# Designing a minibinder for a Sphingomonas UrcA family protein

The target is a UrcA family protein from Sphingomonas, possibly just one domain of it. Its site spans a helix rich in basic residues, the exposed strand that follows, and nearby helical surface.

Target sequence: MLLMLQSAPPAPPPEEEILVLSRKMRLIEVDIKAPRRRGKLVLERCRVTNPTGRPELDAIPCEAARACMLDNPATRKQLSQCVEDKAQVRLDAVVAAWRTAA

Starting binder, 91 residues: NASLRSKRRALRLLRERAERFRRLLRAGRRGGASRSEVAEFLDSIFNFFFRFLIRFDDDDDDDDDAALLEYMRAILEKLDDEYEDFLRRRR

The predicted pose of the binder on its target:
Amino acid sequence: MLLMLQSAPPAPPPEEEILVLSRKMRLIEVDIKAPRRRGKLVLERCRVTNPTGRPELDAIPCEAARACMLDNPATRKQLSQCVEDKAQVRLDAVVAAWRTAA
Amino acid sequence: NASLRSKRRALRLLRERAERFRRLLRAGRRGGASRSEVAEFLDSIFNFFFRFLIRFDDDDDDDDDAALLEYMRAILEKLDDEYEDFLRRRR
């Protein structure tokens, strides 16, 4: 069993819980430190402050933020919108993986 | 201002959608709406009003109106709780 490991949880949630968990992920609070250095935003820290308890969901906002920095967002508002967009894509992928494994 | 007026409009729309959702829940409890209809309507609310609550450590911009966003978030959380109650009655 994987209880002693830092790997992803082994079992997908039941179908009725998938929708609940996806909505909880959409309400995750994210603290970002993204100061402007030499005219560009720099991602110095990203942290989820109210995790869902599912590592595959809790990783999504900061993975999205790191991916968004590749697009060189000009403003923090642009960064926020990018994070929301990329997080939705990643959430859809996690949900699809859960449904395939069930 | 334009940003604040847009956020107030979004809050009014959210409140209207929340009331419609609660009516749909009552119908669903009486057998007048299917579980899929209830679920789809809630998802439409979340997809339209979805907000990560992203806080920037050095952000001192009061124009974001963090209190308004927190209020909208509280509404969404309550709708999700009400939906979970609806599901529990069916288990």

All structures and binding effects here are computed rather than measured, so they may be mistaken. Each candidate is compared with the working design, the best so far, which is initially the starting binder. Substitutions are always in the binder, and target residues are marked as such.

## The strand and its flanking helices

Would Phe46Leu/Phe56Leu/Asp58Glu disrupt binding? Yes, binding is predicted to suffer, and no reliable complex emerges. Phe46, in helix 2, rests against target Arg23 and Leu27, while Phe56, on the strand, nestles among target Ile32, Ala34, Arg76 and Leu79. Leucines may underfill both sites, although lengthening loop residue Asp58 could also disturb its salt bridge to target Arg76.

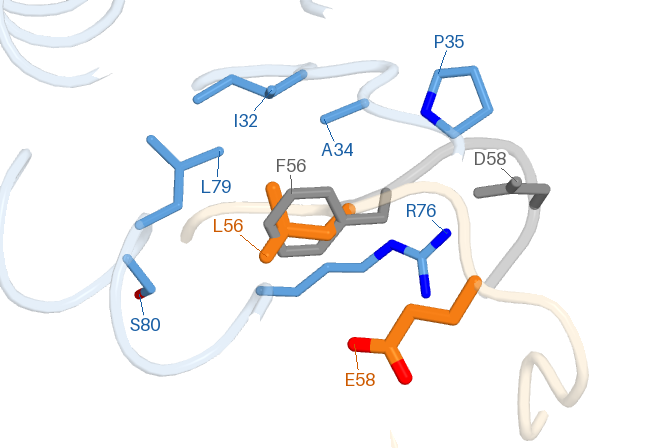
Phe56Leu and Asp58Glu near target Ile32, Arg76 and Leu79, with old side chains gray, new ones orange and target residues blue. In every panel, a dashed line is a polar contact in that particular model; only those that persist from model to model count as bonds in the text.

Indicate whether Leu42Ala/Arg51Leu/Phe56Leu raises, lowers or preserves binding. It lowers predicted binding and leaves the placement uncertain. The Phe56 ring is lost again, alanine shortens a helix 2 contact with target Arg23, and loop residue Arg51, which only grazes the target, loses its charge. Their effects cannot be separated.

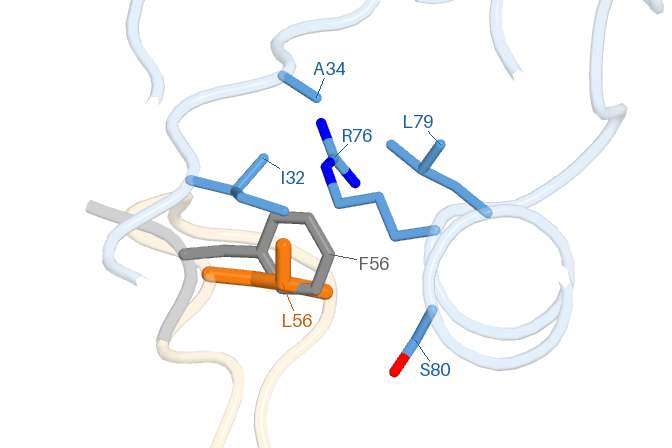
Phe56Leu beside target Ile32, Ala34, Arg76 and Leu79.

What would you expect Ala39Val/Arg51Leu/Arg73Glu to do to binding strength? Weaken it, the prediction says, with no dependable docking. Ala39 and Arg51 make little contact, but Arg73, in helix 3, hydrogen-bonds to the backbone of target Leu27 and pairs with target Glu29. Reversing its charge plausibly turns attraction into repulsion.

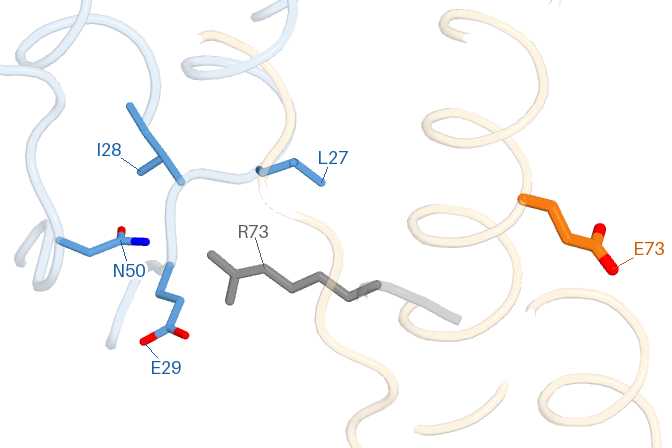
Arg73Glu, overlaid on the working design's pose, near target Leu27 and Glu29.

Is binding gained or reduced with Leu87Ala? Neither; predicted binding is essentially unchanged. Neither side chain makes lasting contact from this helix 3 position, so trimming it appears to cost little.

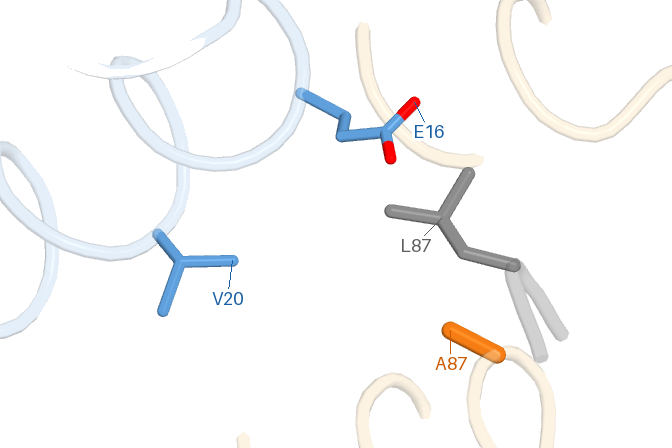
Leu87Ala near target Glu16 and Val20.

Does Glu70Ser/Arg73Ile/Glu84Asp make the association less stable? Yes, it is predicted to be less stable, and the binder's position is unresolved. All three lie in helix 3. Glu70 has no steady partner, but isoleucine cannot reproduce Arg73's polar contacts, and shortening binder Glu84 may strain its salt bridge to target Lys24.

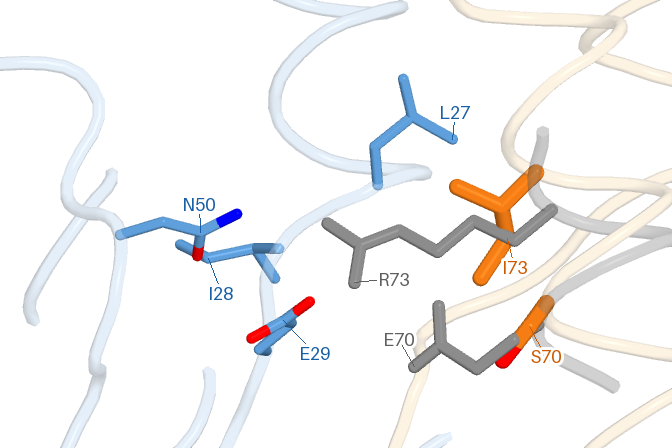
Arg73Ile and Glu70Ser near target Leu27, Glu29 and Asn50.

## The loops on either side of the strand

Tell me whether Phe52Asp/Asp57Thr/Glu77Gly leaves binding better or worse. Worse, by prediction, without a trustworthy complex. Phe52 lies against target Met25, Pro61, Val83, Glu84 and Ala87, a largely nonpolar patch likely to disfavor aspartate. Threonine also gives up Asp57's salt bridge to target Arg45, and glycine removes a helix 3 contact with target Leu27.

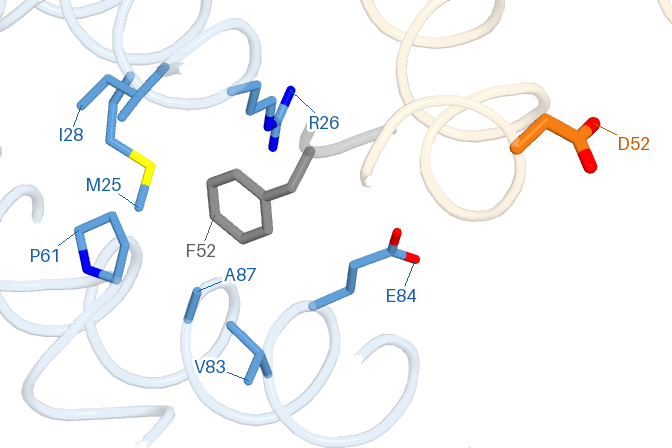
Phe52Asp, overlaid on the working design's pose, near target Met25, Val83 and Glu84.

Would Leu53Ser/Phe56Gln/Asp57Glu disrupt binding? Yes, modelled binding declines and no clear arrangement is found. Polar glutamine may suit Phe56's mostly hydrophobic pocket poorly. The flanking changes could contribute too, since Leu53 and Asp57 make backbone hydrogen bonds with target Val30 and Ile32, respectively.

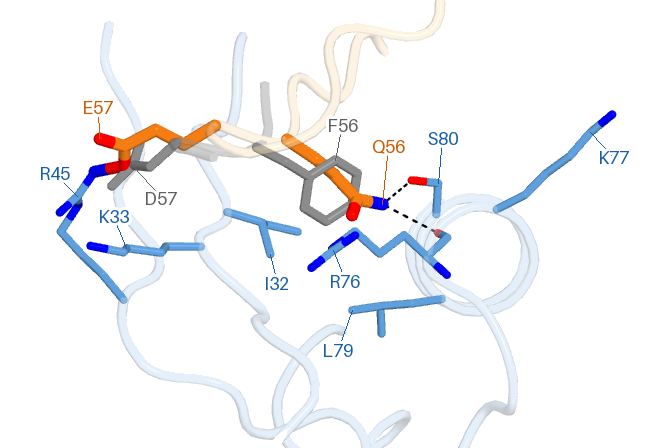
Phe56Gln and Asp57Glu near target Ile32, Lys33, Arg45 and Leu79.

Indicate whether Phe50Arg/Ile54Trp/Asp57Glu raises, lowers or preserves binding. It lowers predicted binding, and the docking is doubtful. Ile54 fits against target Ile32, Ser80 and Val83, where tryptophan may be too bulky. Arginine also brings like charge to Phe50's partner, target Arg26, while Glu57 keeps its charge but reaches farther.

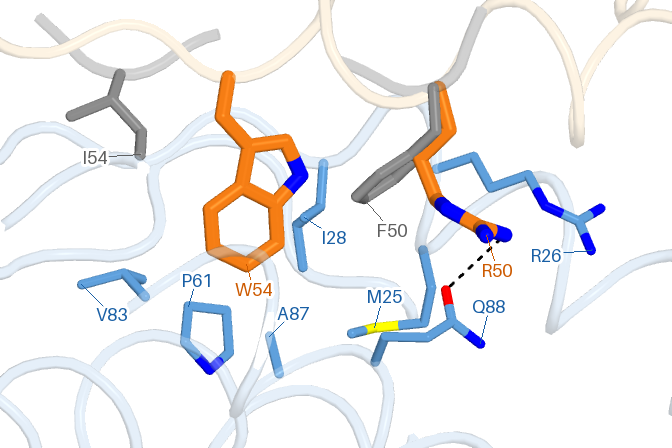
Ile54Trp and Phe50Arg near target Met25, Arg26 and Val83.

What would you expect from Phe50Arg/Phe52Asp/Leu53Pro? Probably weaker binding, as predicted, with no settled placement. Two aromatic contacts give way to charged groups. Proline also lacks a backbone NH, which may compromise position 53's pairing with target Val30.

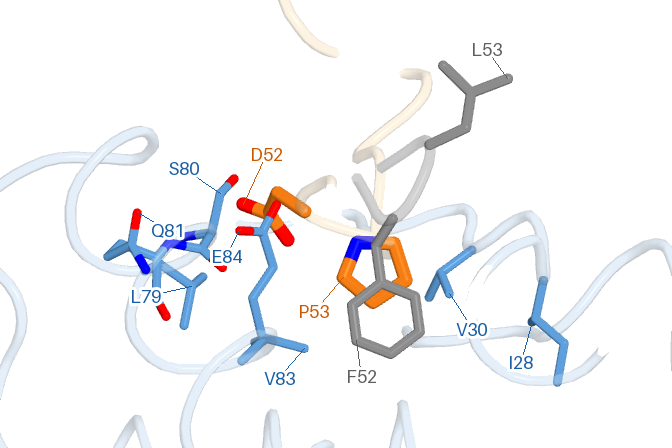
Phe52Asp and Leu53Pro, overlaid on the working design's pose, near target Val30, Val83 and Glu84.

Is binding gained or reduced with Leu42Ile/Arg51Leu/Arg55Trp? Reduced, in a prediction that yields no reliable geometry. Arg55 bonds to target Val30 and Ile32 through its backbone, which tryptophan could also do, and Leu42Ile is conservative. Arg51Leu recurs in weaker candidates but is never tested alone, so the cause is unclear.

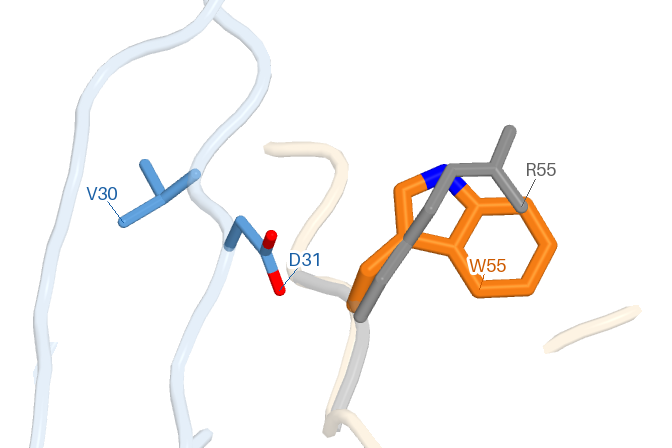
Arg55Trp beside target Val30 and Asp31.

Does Leu53Arg make the association less stable? No, computed stability is about the same. Arginine keeps both the contact with target Glu29 and the backbone bond to target Val30, suggesting that this position tolerates quite different side chains.

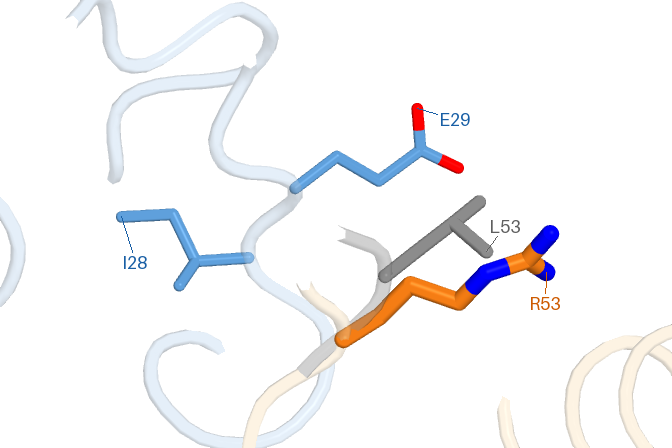
Leu53Arg beside target Ile28 and Glu29.

## Along the target's basic helix and strand edge

Tell me whether Asp80Asn leaves binding better or worse. Far better, according to the prediction, and this becomes the working design. In helix 3, Asp80 forms a salt bridge with target Arg23. Asparagine instead hydrogen-bonds to that arginine and to the backbone of target Val20, nestling against both. Unlike a carboxylate, its amide can donate a hydrogen bond to a backbone carbonyl, which may explain the gain. Binder Tyr83 now reaches target Val20 too.

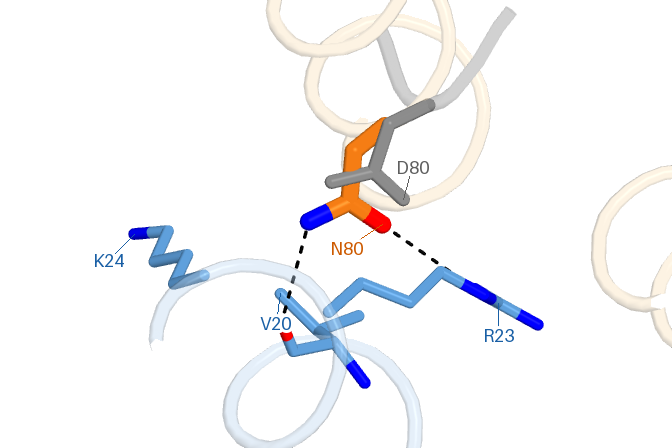
Asp80Asn among target Val20, Arg23 and Lys24.

Would Phe50Tyr disrupt binding? No, predicted binding looks undisturbed. Tyrosine keeps the contact with target Arg26 and adds a hydrogen bond to its backbone, while neighboring Phe52 shifts partners. There is no clear net benefit, so Phe50 stays for now.

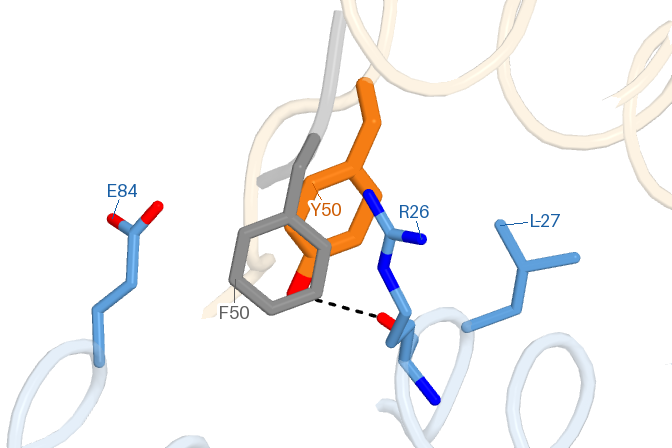
Phe50Tyr near target Arg26 and Leu27.

Indicate whether Leu42Ile/Asp43Asn/Arg73Gly raises, lowers or preserves binding. It lowers predicted binding sharply. Ile42 still touches target Arg23, but Asn43 loses the salt bridge to it, and Gly73 abandons the bonds to target Leu27 and Glu29. Binder Asn47 and Asn80 lose hydrogen bonds to target Arg26 and Arg23, respectively, suggesting that both helices loosen.

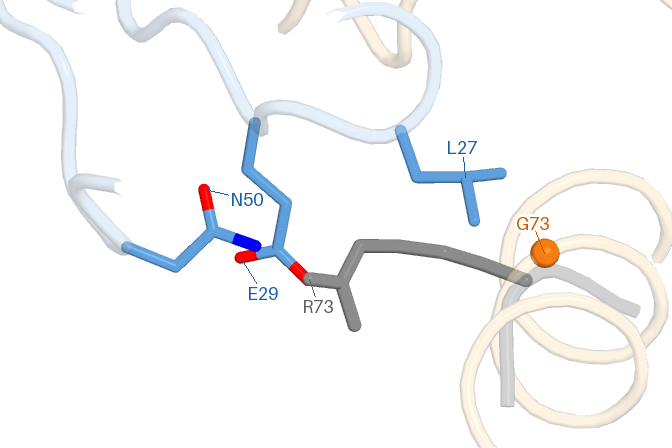
Arg73Gly near target Leu27 and Glu29.

What would you expect Phe46Met to do to binding strength? Weaken it greatly, the model predicts. Methionine still meets target Arg23 and Leu27 and even adds contact with target Arg26, but binder Asn80 loses its hydrogen bond to target Arg23. The contacts only partly explain so large a drop; perhaps the rigid ring holds that arginine in place.

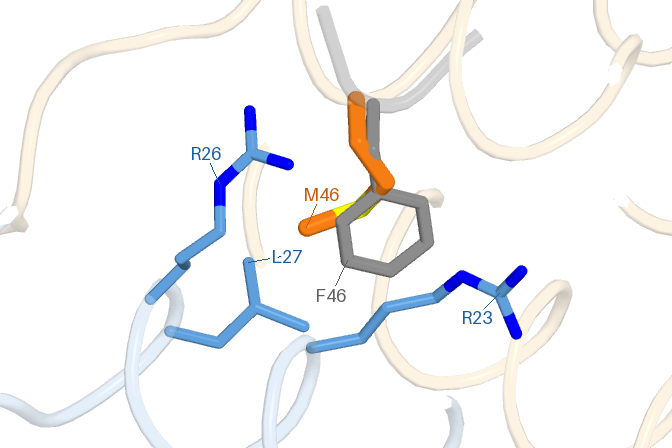
Phe46Met among target Arg23, Arg26 and Leu27.

Is binding gained or reduced with Arg55Lys? Neither; the prediction barely moves, and Arg55 stays. Lysine preserves the backbone bonds to target Val30 and Ile32 and adds a salt bridge to target Glu29, which may be too exposed to contribute much.

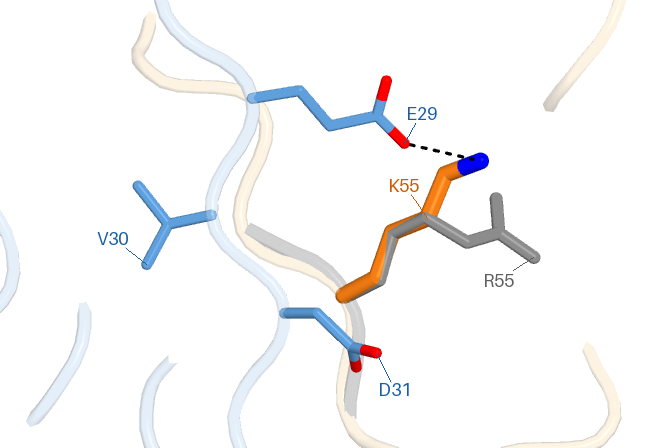
Arg55Lys beside target Glu29, Val30 and Asp31.

Does Leu42Gln/Phe46Ile/Phe50Ile make the association less stable? Yes, far less stable by prediction, with no convincing complex. All three alter side chains lying against target Arg23, Arg26 or Leu27. Given the Phe46Met result, losing that ring is a likely contributor.

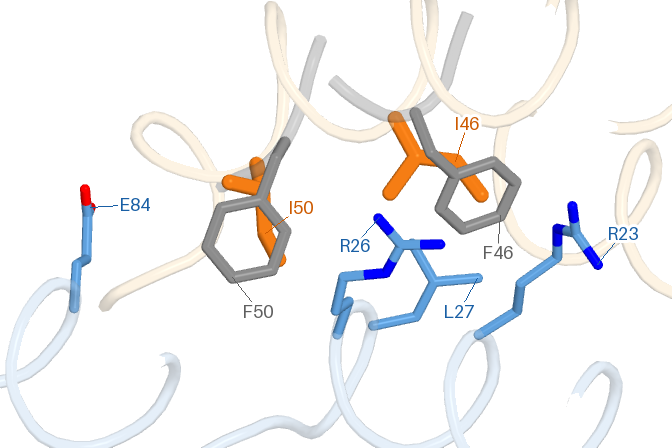
Phe46Ile and Phe50Ile near target Arg23, Arg26 and Leu27.

## The loop beside the target's nonpolar patch

Tell me whether Phe50Pro/Phe52Pro/Leu53Met leaves binding better or worse. Better, as modelled, and all three join the working design. Pro50 gives up the contact with target Arg26, and Pro52 only brushes target Glu84. Met53 keeps its backbone bond to target Val30, lies against target Val30, Pro61 and Ala87, and gains a hydrogen bond involving backbone with target Glu84. The prolines may stiffen the loop while methionine takes over the patch Phe52 covered, though no substitution can be credited alone.

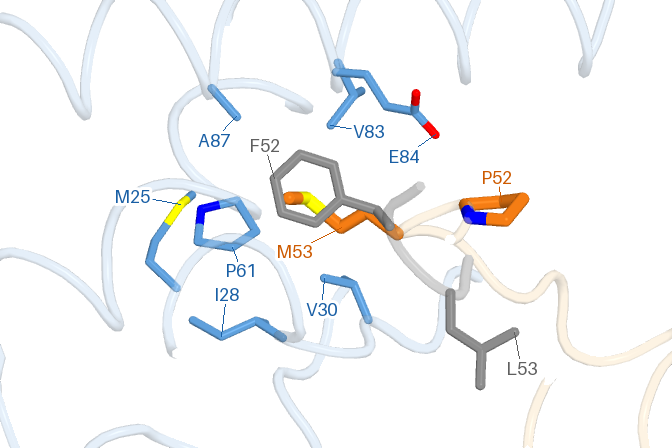
Leu53Met and Phe52Pro near target Val30, Pro61, Glu84 and Ala87.

Would Arg51Gln/Asp57Arg/Glu84Ser disrupt binding? No, predicted binding is about equal, and the working design stands. Arg57 trades a salt bridge with target Arg45 for one with target Asp31, but now sits near the like-charged target Arg45, so the effects may cancel. Gln51 touches target Leu27, and Ser84 retains the contact binder Glu84 now makes with target Val20.

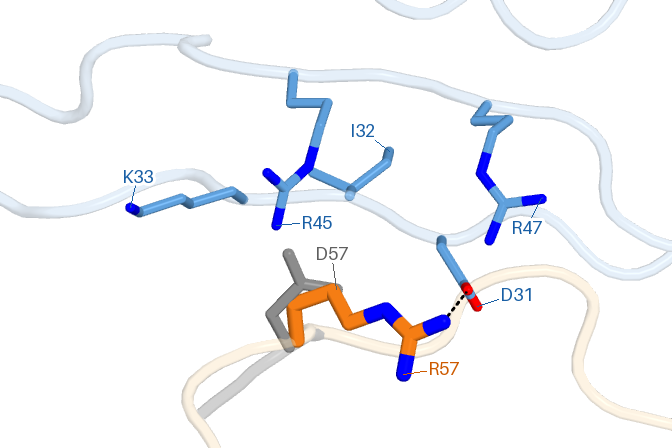
Asp57Arg near target Asp31, Lys33 and Arg45.

## What this target wants

The best design carries Phe50Pro/Phe52Pro/Leu53Met/Asp80Asn. Its interface is modelled with confidence, and it is predicted to bind far better than the starting binder.

Final sequence: NASLRSKRRALRLLRERAERFRRLLRAGRRGGASRSEVAEFLDSIFNFFPRPMIRFDDDDDDDDDAALLEYMRAILEKLNDEYEDFLRRRR

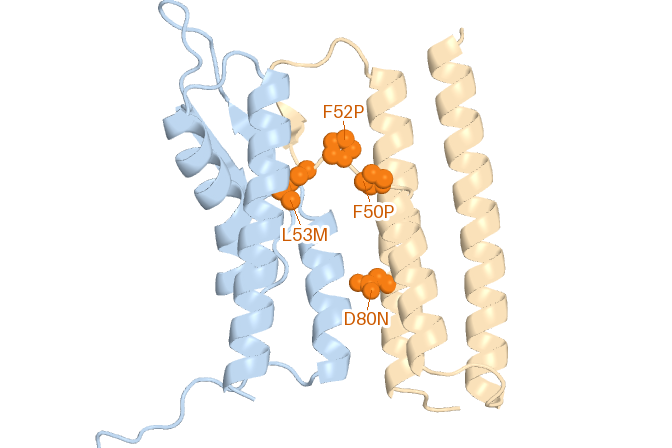
The final complex, with the target pale blue, the binder pale orange and the substituted side chains as orange spheres.

Along the basic helix, the predictions favor aromatic Phe46 against target Arg23 and Leu27, and a neutral amide at binder position 80 that bonds to target Val20 and Arg23. Each is supported by a single substitution. Acidic Asp43 also pairs with target Arg23, though it is never tested alone.

At the strand edge, they favor backbone pairing from binder positions 53, 55 and 57 to target Val30 and Ile32, with some freedom in those side chains. Compact Ile54 and aromatic Phe56 supply hydrophobic contact, and Met53, following two loop prolines, covers the patch at target Pro61 and Ala87.

The clearest change to avoid is replacing Phe46. Combined substitutions also caution against shrinking Phe56, enlarging Ile54, putting aspartate at 52, placing proline at 53 or removing Arg73, although that arginine has no steady contact in the final model. An added salt bridge or hydrogen bond does not by itself ensure better predicted binding.